Shaping a minibinder against an unannotated Actinomycetota protein

An isoleucine on one of the target's helices lay at the heart of this binding site, with side chains from all three strands of a 77-residue minibinder gathered around it. The target was an unannotated protein from an Actinomycetota bacterium, and its sequence may represent just one domain. Every structure and outcome described here was predicted by computation, and none was tested in the laboratory.

Target sequence: MTAIAIDYGAVRIGVAREIAGTGMVAPLATVPPAEFESKLNEWIAEYGITEVYVGLPKSLSGAAGKQATVVSVWASELAKKYSSLNWYWVDERLTSVIAGRELSGMGKSTKEQRKIVDAYAAMLILEQAILQRDNEGVASAEIIE

Starting binder sequence: SPNTVRVFFSFAYIDKNGELQFDHRVIEVLRTDSDDAIIEKSVAAAREAAKRGELKDASKDLPSSDITIIAFKVLPQ

That isoleucine was the target's I116. It shared a helical surface with E112, K115, A119, Y120 and M123, beside a strand running from V25 to T30 and loops bearing I19, M24, E102, M106 and K108. The binder met this surface mainly with its sheet. Each trial made one or two swaps in the binder and was compared with the baseline, the best design up to that point.

Trial 1 combined H24P and A37T, and the design scored level with the baseline. H24, on the binder's second strand, had rested against the target's I19 and A26, whereas proline reached only A26. Position 37, in the binder's helix, made no lasting target contact as alanine or threonine. A salt bridge from the binder's K73 to the target's E127 also disappeared. These losses had no evident net cost, and the baseline stayed as it was.

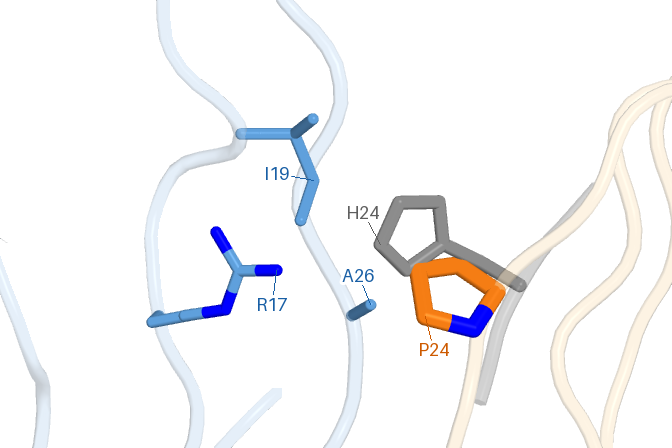
H24P is shown near the target's R17, I19 and A26, with the old side chain gray, the new one orange and target residues blue. Only one of the repeated predictions is pictured each time, with dashes for its possible hydrogen bonds; the text counts only contacts that most of the models share.

In trial 2, A12S and T32S together made the design more likely to bind, by the model. Position 12, on the first strand, touched the target's I116 both before and after, so a small side chain with a hydroxyl could be accommodated there. Position 32, in a loop, stayed out of steady contact, and the salt bridge between the binder's K73 and the target's E127 was lost. The contacts did not explain the gain, and neither swap could take the credit alone. Both were carried into the new baseline.

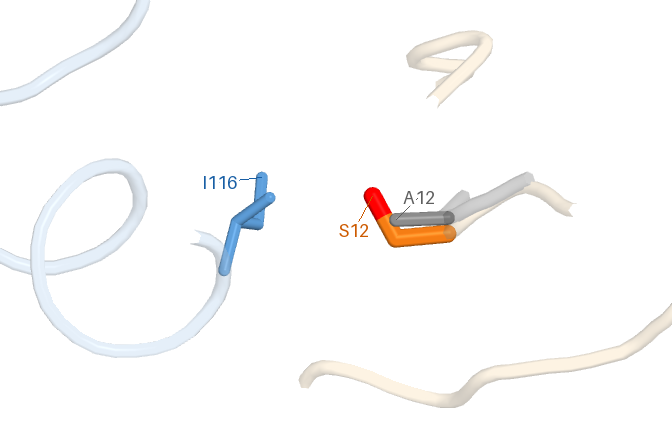
A12S is shown beside the target's I116.

Trial 3 paired H24N with I70Q, and the calculation strongly disfavored the result. The binder could no longer be placed on the target with confidence, so no new contacts could be read. In the baseline, H24 lay against the target's I19 and A26, while I70, on the third strand, nestled among P27, I116 and Y120. Burying a polar amide among such hydrophobic neighbors is generally costly, but this trial alone could not separate the swaps. Neither was kept.

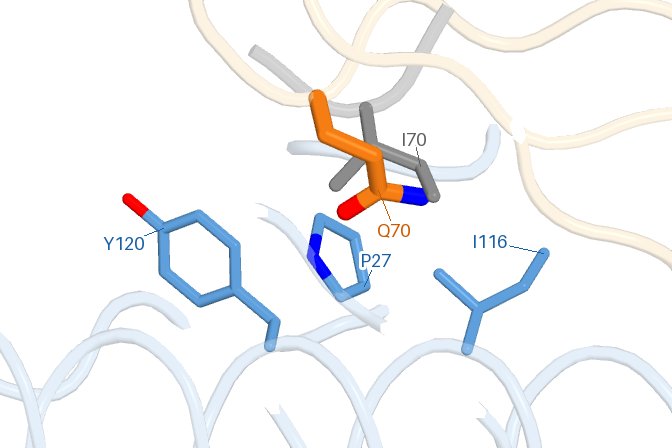
I70Q is shown with the target's P27, I116 and Y120.

Trial 4 made H24N by itself, and the modelled interaction was essentially unchanged. Asparagine kept histidine's contacts with the target's I19 and A26, although the binder's S10 slipped off P27 and its L20 off I116. The swap was not adopted, but it served as a control: since asparagine was tolerated here, I70Q was the likely cause of the previous collapse.

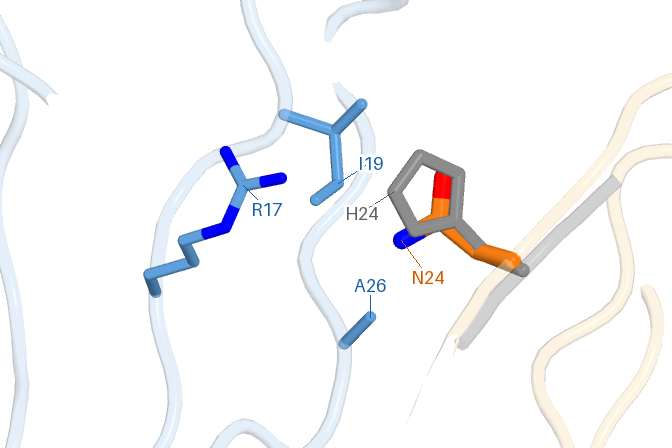
H24N is shown near the target's R17, I19 and A26.

With S10V and L20Y, trial 5 scored below the baseline. On the first strand, S10 had touched the target's P27, and valine added A26 and M123. On the second strand, tyrosine retained leucine's contacts with the target's K115 and I116. Elsewhere, however, the binder's I14 left E112 and its I70 left P27. The extra bulk may have nudged the sheet out of position, though the blame could not be assigned to either swap. Both were dropped.

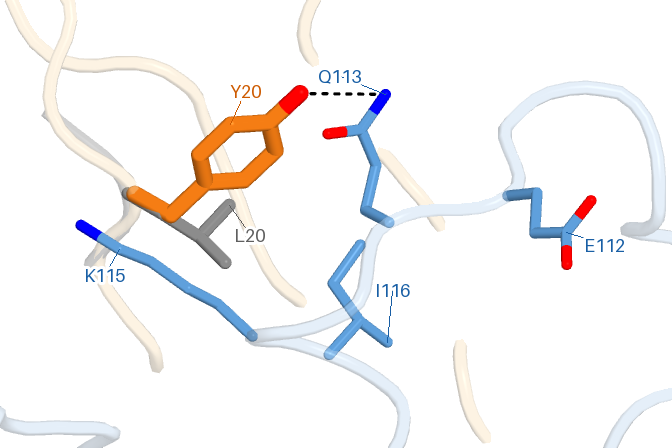
L20Y is shown among the target's E112, Q113, K115 and I116.

L20W, in trial 6, was predicted to destabilize the complex severely. Leucine had lain across the target's K115 and I116, while tryptophan met E112 and K115 and missed I116. The binder's S12 also lost I116, and its I14 lost E112. The large, rigid indole probably could not fit where leucine sat and disturbed its neighbors, so leucine stayed.

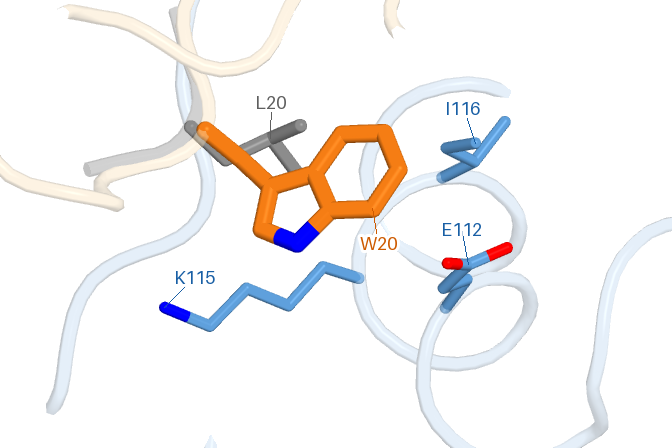
L20W is shown against the target's E112, K115 and I116.

Trial 7 introduced K73Q, and the modelled interaction got weaker. Lysine and glutamine both leaned on the target's M24 from the third strand, so the contacts offered no clear explanation. Lysine's long hydrocarbon stem may suit methionine better, or its charge may still have attracted the target's E127, even though this baseline lacked that salt bridge. Lysine was retained.

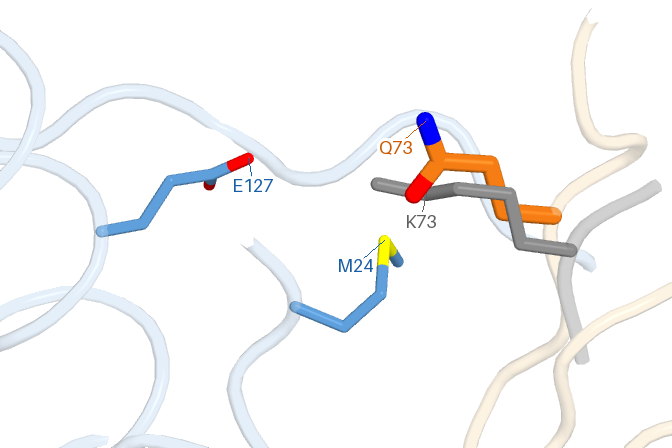
K73Q is shown with the target's M24 and E127.

After F22W in trial 8, the design was far less likely to bind, by the model. F22, on the second strand, fitted between the target's strand residues P27, L28 and A29 and its helix residues I116 and A119. Tryptophan kept all of these and added K115, but the binder's L20 came away from I116. The space seemed sized for a phenyl ring, with a larger ring perhaps wedging the surfaces apart. Touching more of the target did not mean fitting it better, and the swap was discarded.

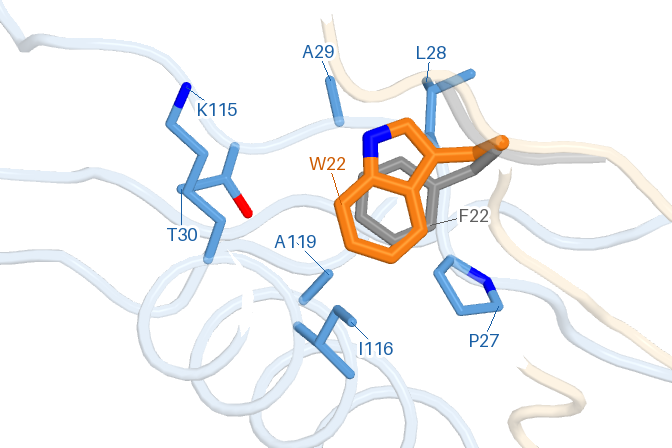
F22W is shown amid the target's P27, L28, A29, T30, K115, I116 and A119.

Trial 9 joined I69Y to K73H, a pair disfavored by the calculation. I69, on the third strand, had no stable contact with the target, and tyrosine only grazed the loop at E102, L103 and S104. Histidine at 73 remained against the target's M24. The decline agreed with the earlier cost of replacing that lysine, but tyrosine might also have contributed. The baseline was unchanged.

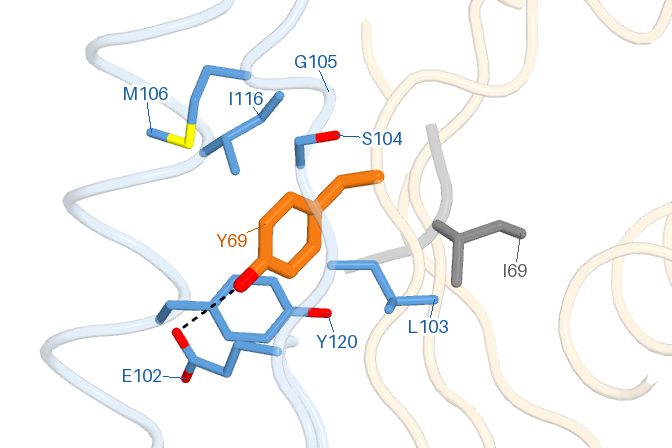
I69Y is shown near the target's E102, L103, S104, G105, M106, I116 and Y120.

In trial 10, I70E scored far below the baseline. Isoleucine had filled the hydrophobic patch formed by the target's P27, I116 and Y120, and with glutamate the model found no reliable placement for the binder. Stripping water from a carboxylate without supplying a positive partner is expensive. Together with the glutamine result, this suggested that position 70 needed a nonpolar side chain, and isoleucine remained.

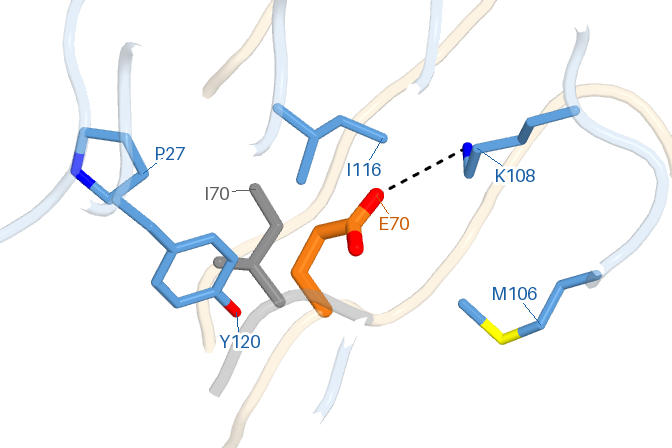
I70E is shown with the target's P27, M106, K108, I116 and Y120.

Trial 11 tested L20E, which made the modelled interaction much weaker. Glutamate still touched the target's K115, but formed no salt bridge with it and gave up I116. The binder's S12 and F22 lost I116 too, and its I70 lost P27. New contacts appeared in the binder's helix and third strand: D35 paired with the target's R101, while I39 and I69 met L103. The binder had apparently shifted away from the hydrophobic center, for which these gains were poor compensation. As with tryptophan, a side chain unlike leucine seemed to unsettle the surrounding fit, and it was not kept.

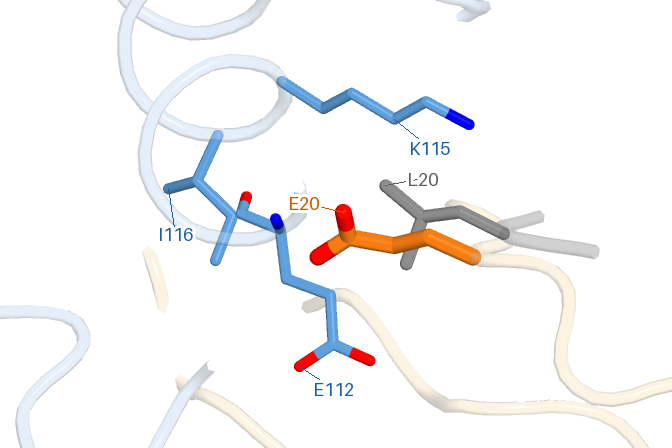
L20E is shown beside the target's E112, K115 and I116.

S65A, in trial 12, was predicted neither to stabilize nor to destabilize the complex. This loop residue hydrogen-bonded to the target's K108 through its backbone, and alanine did the same. A main-chain bond does not require the serine hydroxyl, which probably explained the indifference. The baseline kept serine.

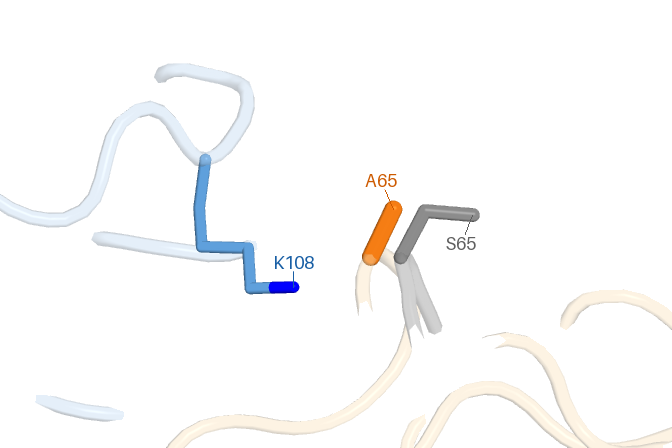
S65A is shown next to the target's K108.

Trial 13 made I39R, and the calculation favored it. Isoleucine at this position in the binder's helix had made no steady contact, but arginine formed a salt bridge with E102 in a target loop. Its length and positive charge suited an acidic partner at the edge of the site, where it could plausibly add an attraction without crowding the hydrophobic center. This swap entered the baseline alongside A12S and T32S.

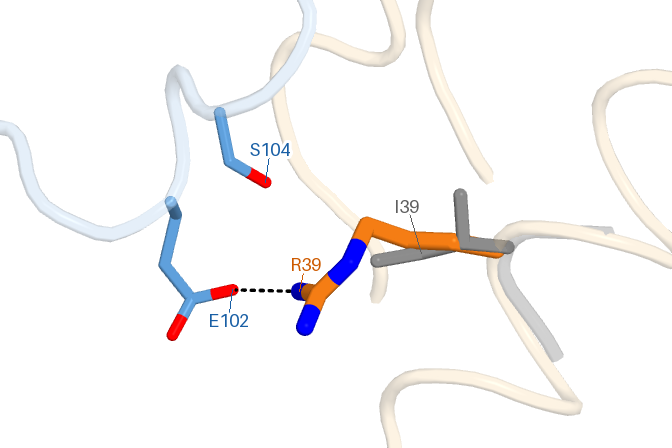
I39R is shown with the target's E102 and S104.

Trial 14 brought in T4R and Q21E, leaving the design about as likely to bind as before, by the model. Neither position, on the first and second strands respectively, engaged the target steadily before or after. The new charges seemed to have no partner across the interface, and they were not carried forward.

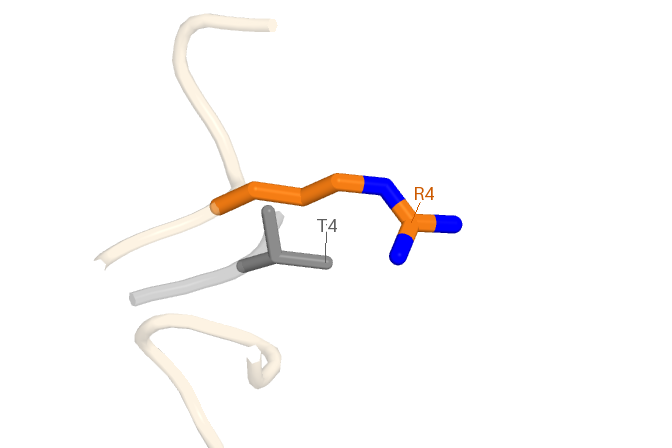
T4R is shown, with no target residue close enough to be drawn.

S10L and K73Y, in trial 15, were together predicted to destabilize the complex greatly. Leucine extended position 10 from the target's P27 to A26 and M123, while tyrosine at 73 kept M24 and added R101. The binder's I67 gained a backbone hydrogen bond to K108, but its I70 lost P27 and its L75 lost M24. I70 had also left P27 in the design carrying S10V, hinting that bulk at position 10 displaced it. Replacing K73 had already proved costly by itself, however, so either swap could have been responsible, and both were set aside.

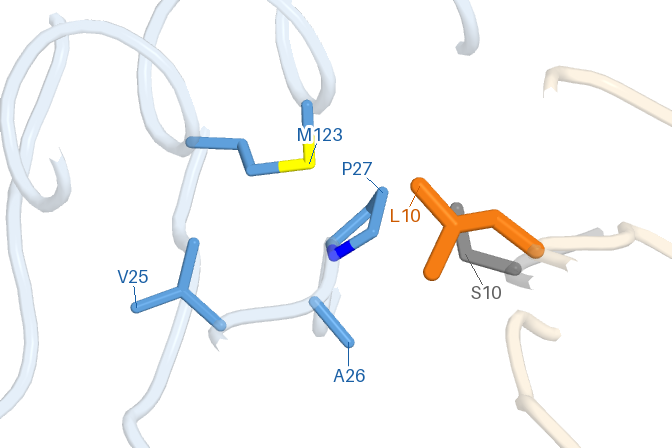
S10L is shown against the target's V25, A26, P27 and M123.

For trial 16, I14E with L20Y, the modelled interaction weakened. I14, on the first strand, had rested against the target's E112, and glutamate lost that contact, possibly through repulsion between like charges. L20 touched only K115 in this baseline, and tyrosine added E112. Both designs containing L20Y had now fared worse, but each carried another swap, so the case against tyrosine remained indirect. The pair was not retained.

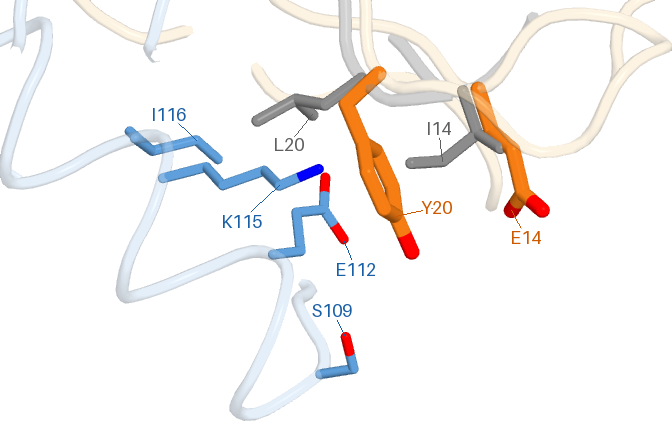
L20Y and I14E are shown with the target's S109, E112, K115 and I116.

Trial 17 made P2R and scored about the same as the baseline. This loop position near the binder's amino terminus had no lasting target contact with either side chain. Unlike R39, the new arginine found no acidic partner on the target, and it was not adopted.

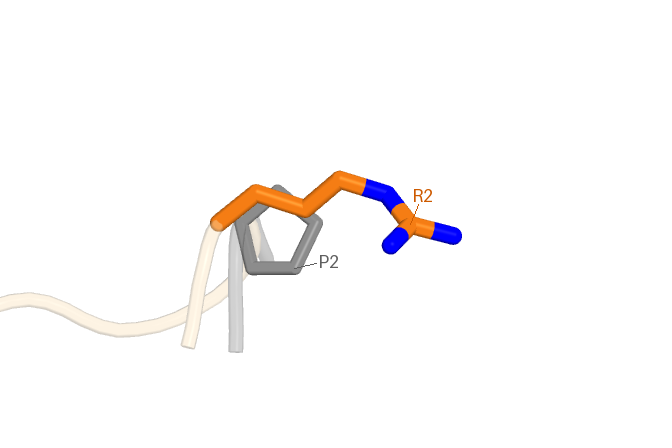
P2R is shown, with no target residue near enough to appear.

The best design overall was the one from trial 13, carrying A12S, T32S and I39R. It scored far above the starting binder, and its interface was predicted with confidence.

Final binder sequence: SPNTVRVFFSFSYIDKNGELQFDHRVIEVLRSDSDDAIREKSVAAAREAAKRGELKDASKDLPSSDITIIAFKVLPQ

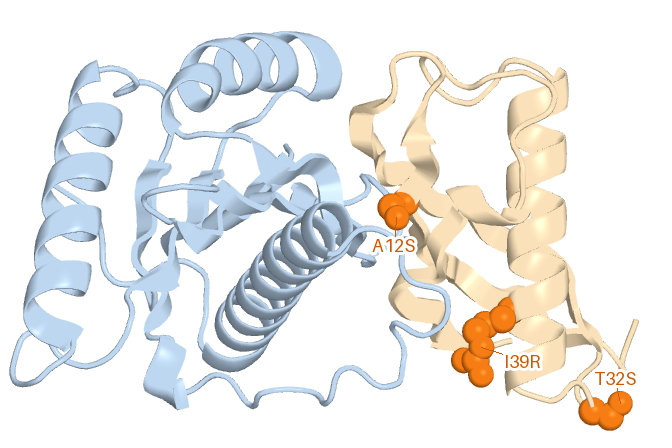
The whole final complex is shown with the target pale blue, the binder pale orange and the side chains that differ from the start as orange spheres.

For this target, the predictions favored a closely fitted hydrophobic center around its P27 and I116. The binder's F22 and I70 carried that center, with T68 against the target's M106 and I116, and F8 and L75 extending the nonpolar contact to M24. Position 22 was best served by phenylalanine, 70 by a nonpolar side chain such as isoleucine, and 20 by a medium-sized aliphatic one such as leucine. Small residues at 10 and 12 and isoleucine at 14 also belonged to the favored arrangement, though that evidence came only from paired swaps. Positions 24 and 65 were more forgiving.

At the rim, the predictions favored lysine at 73 beside the target's M24 and arginine at 39 paired with its E102. The binder's D35 remained close to that same glutamate, a possible repulsion that no trial addressed. The calculations argued against tryptophan at 20 or 22, glutamate at 20 or 70, and probably glutamine at 70. They gave no reward for charges without a partner, or for extra contacts gained at the expense of the fit around P27 and I116.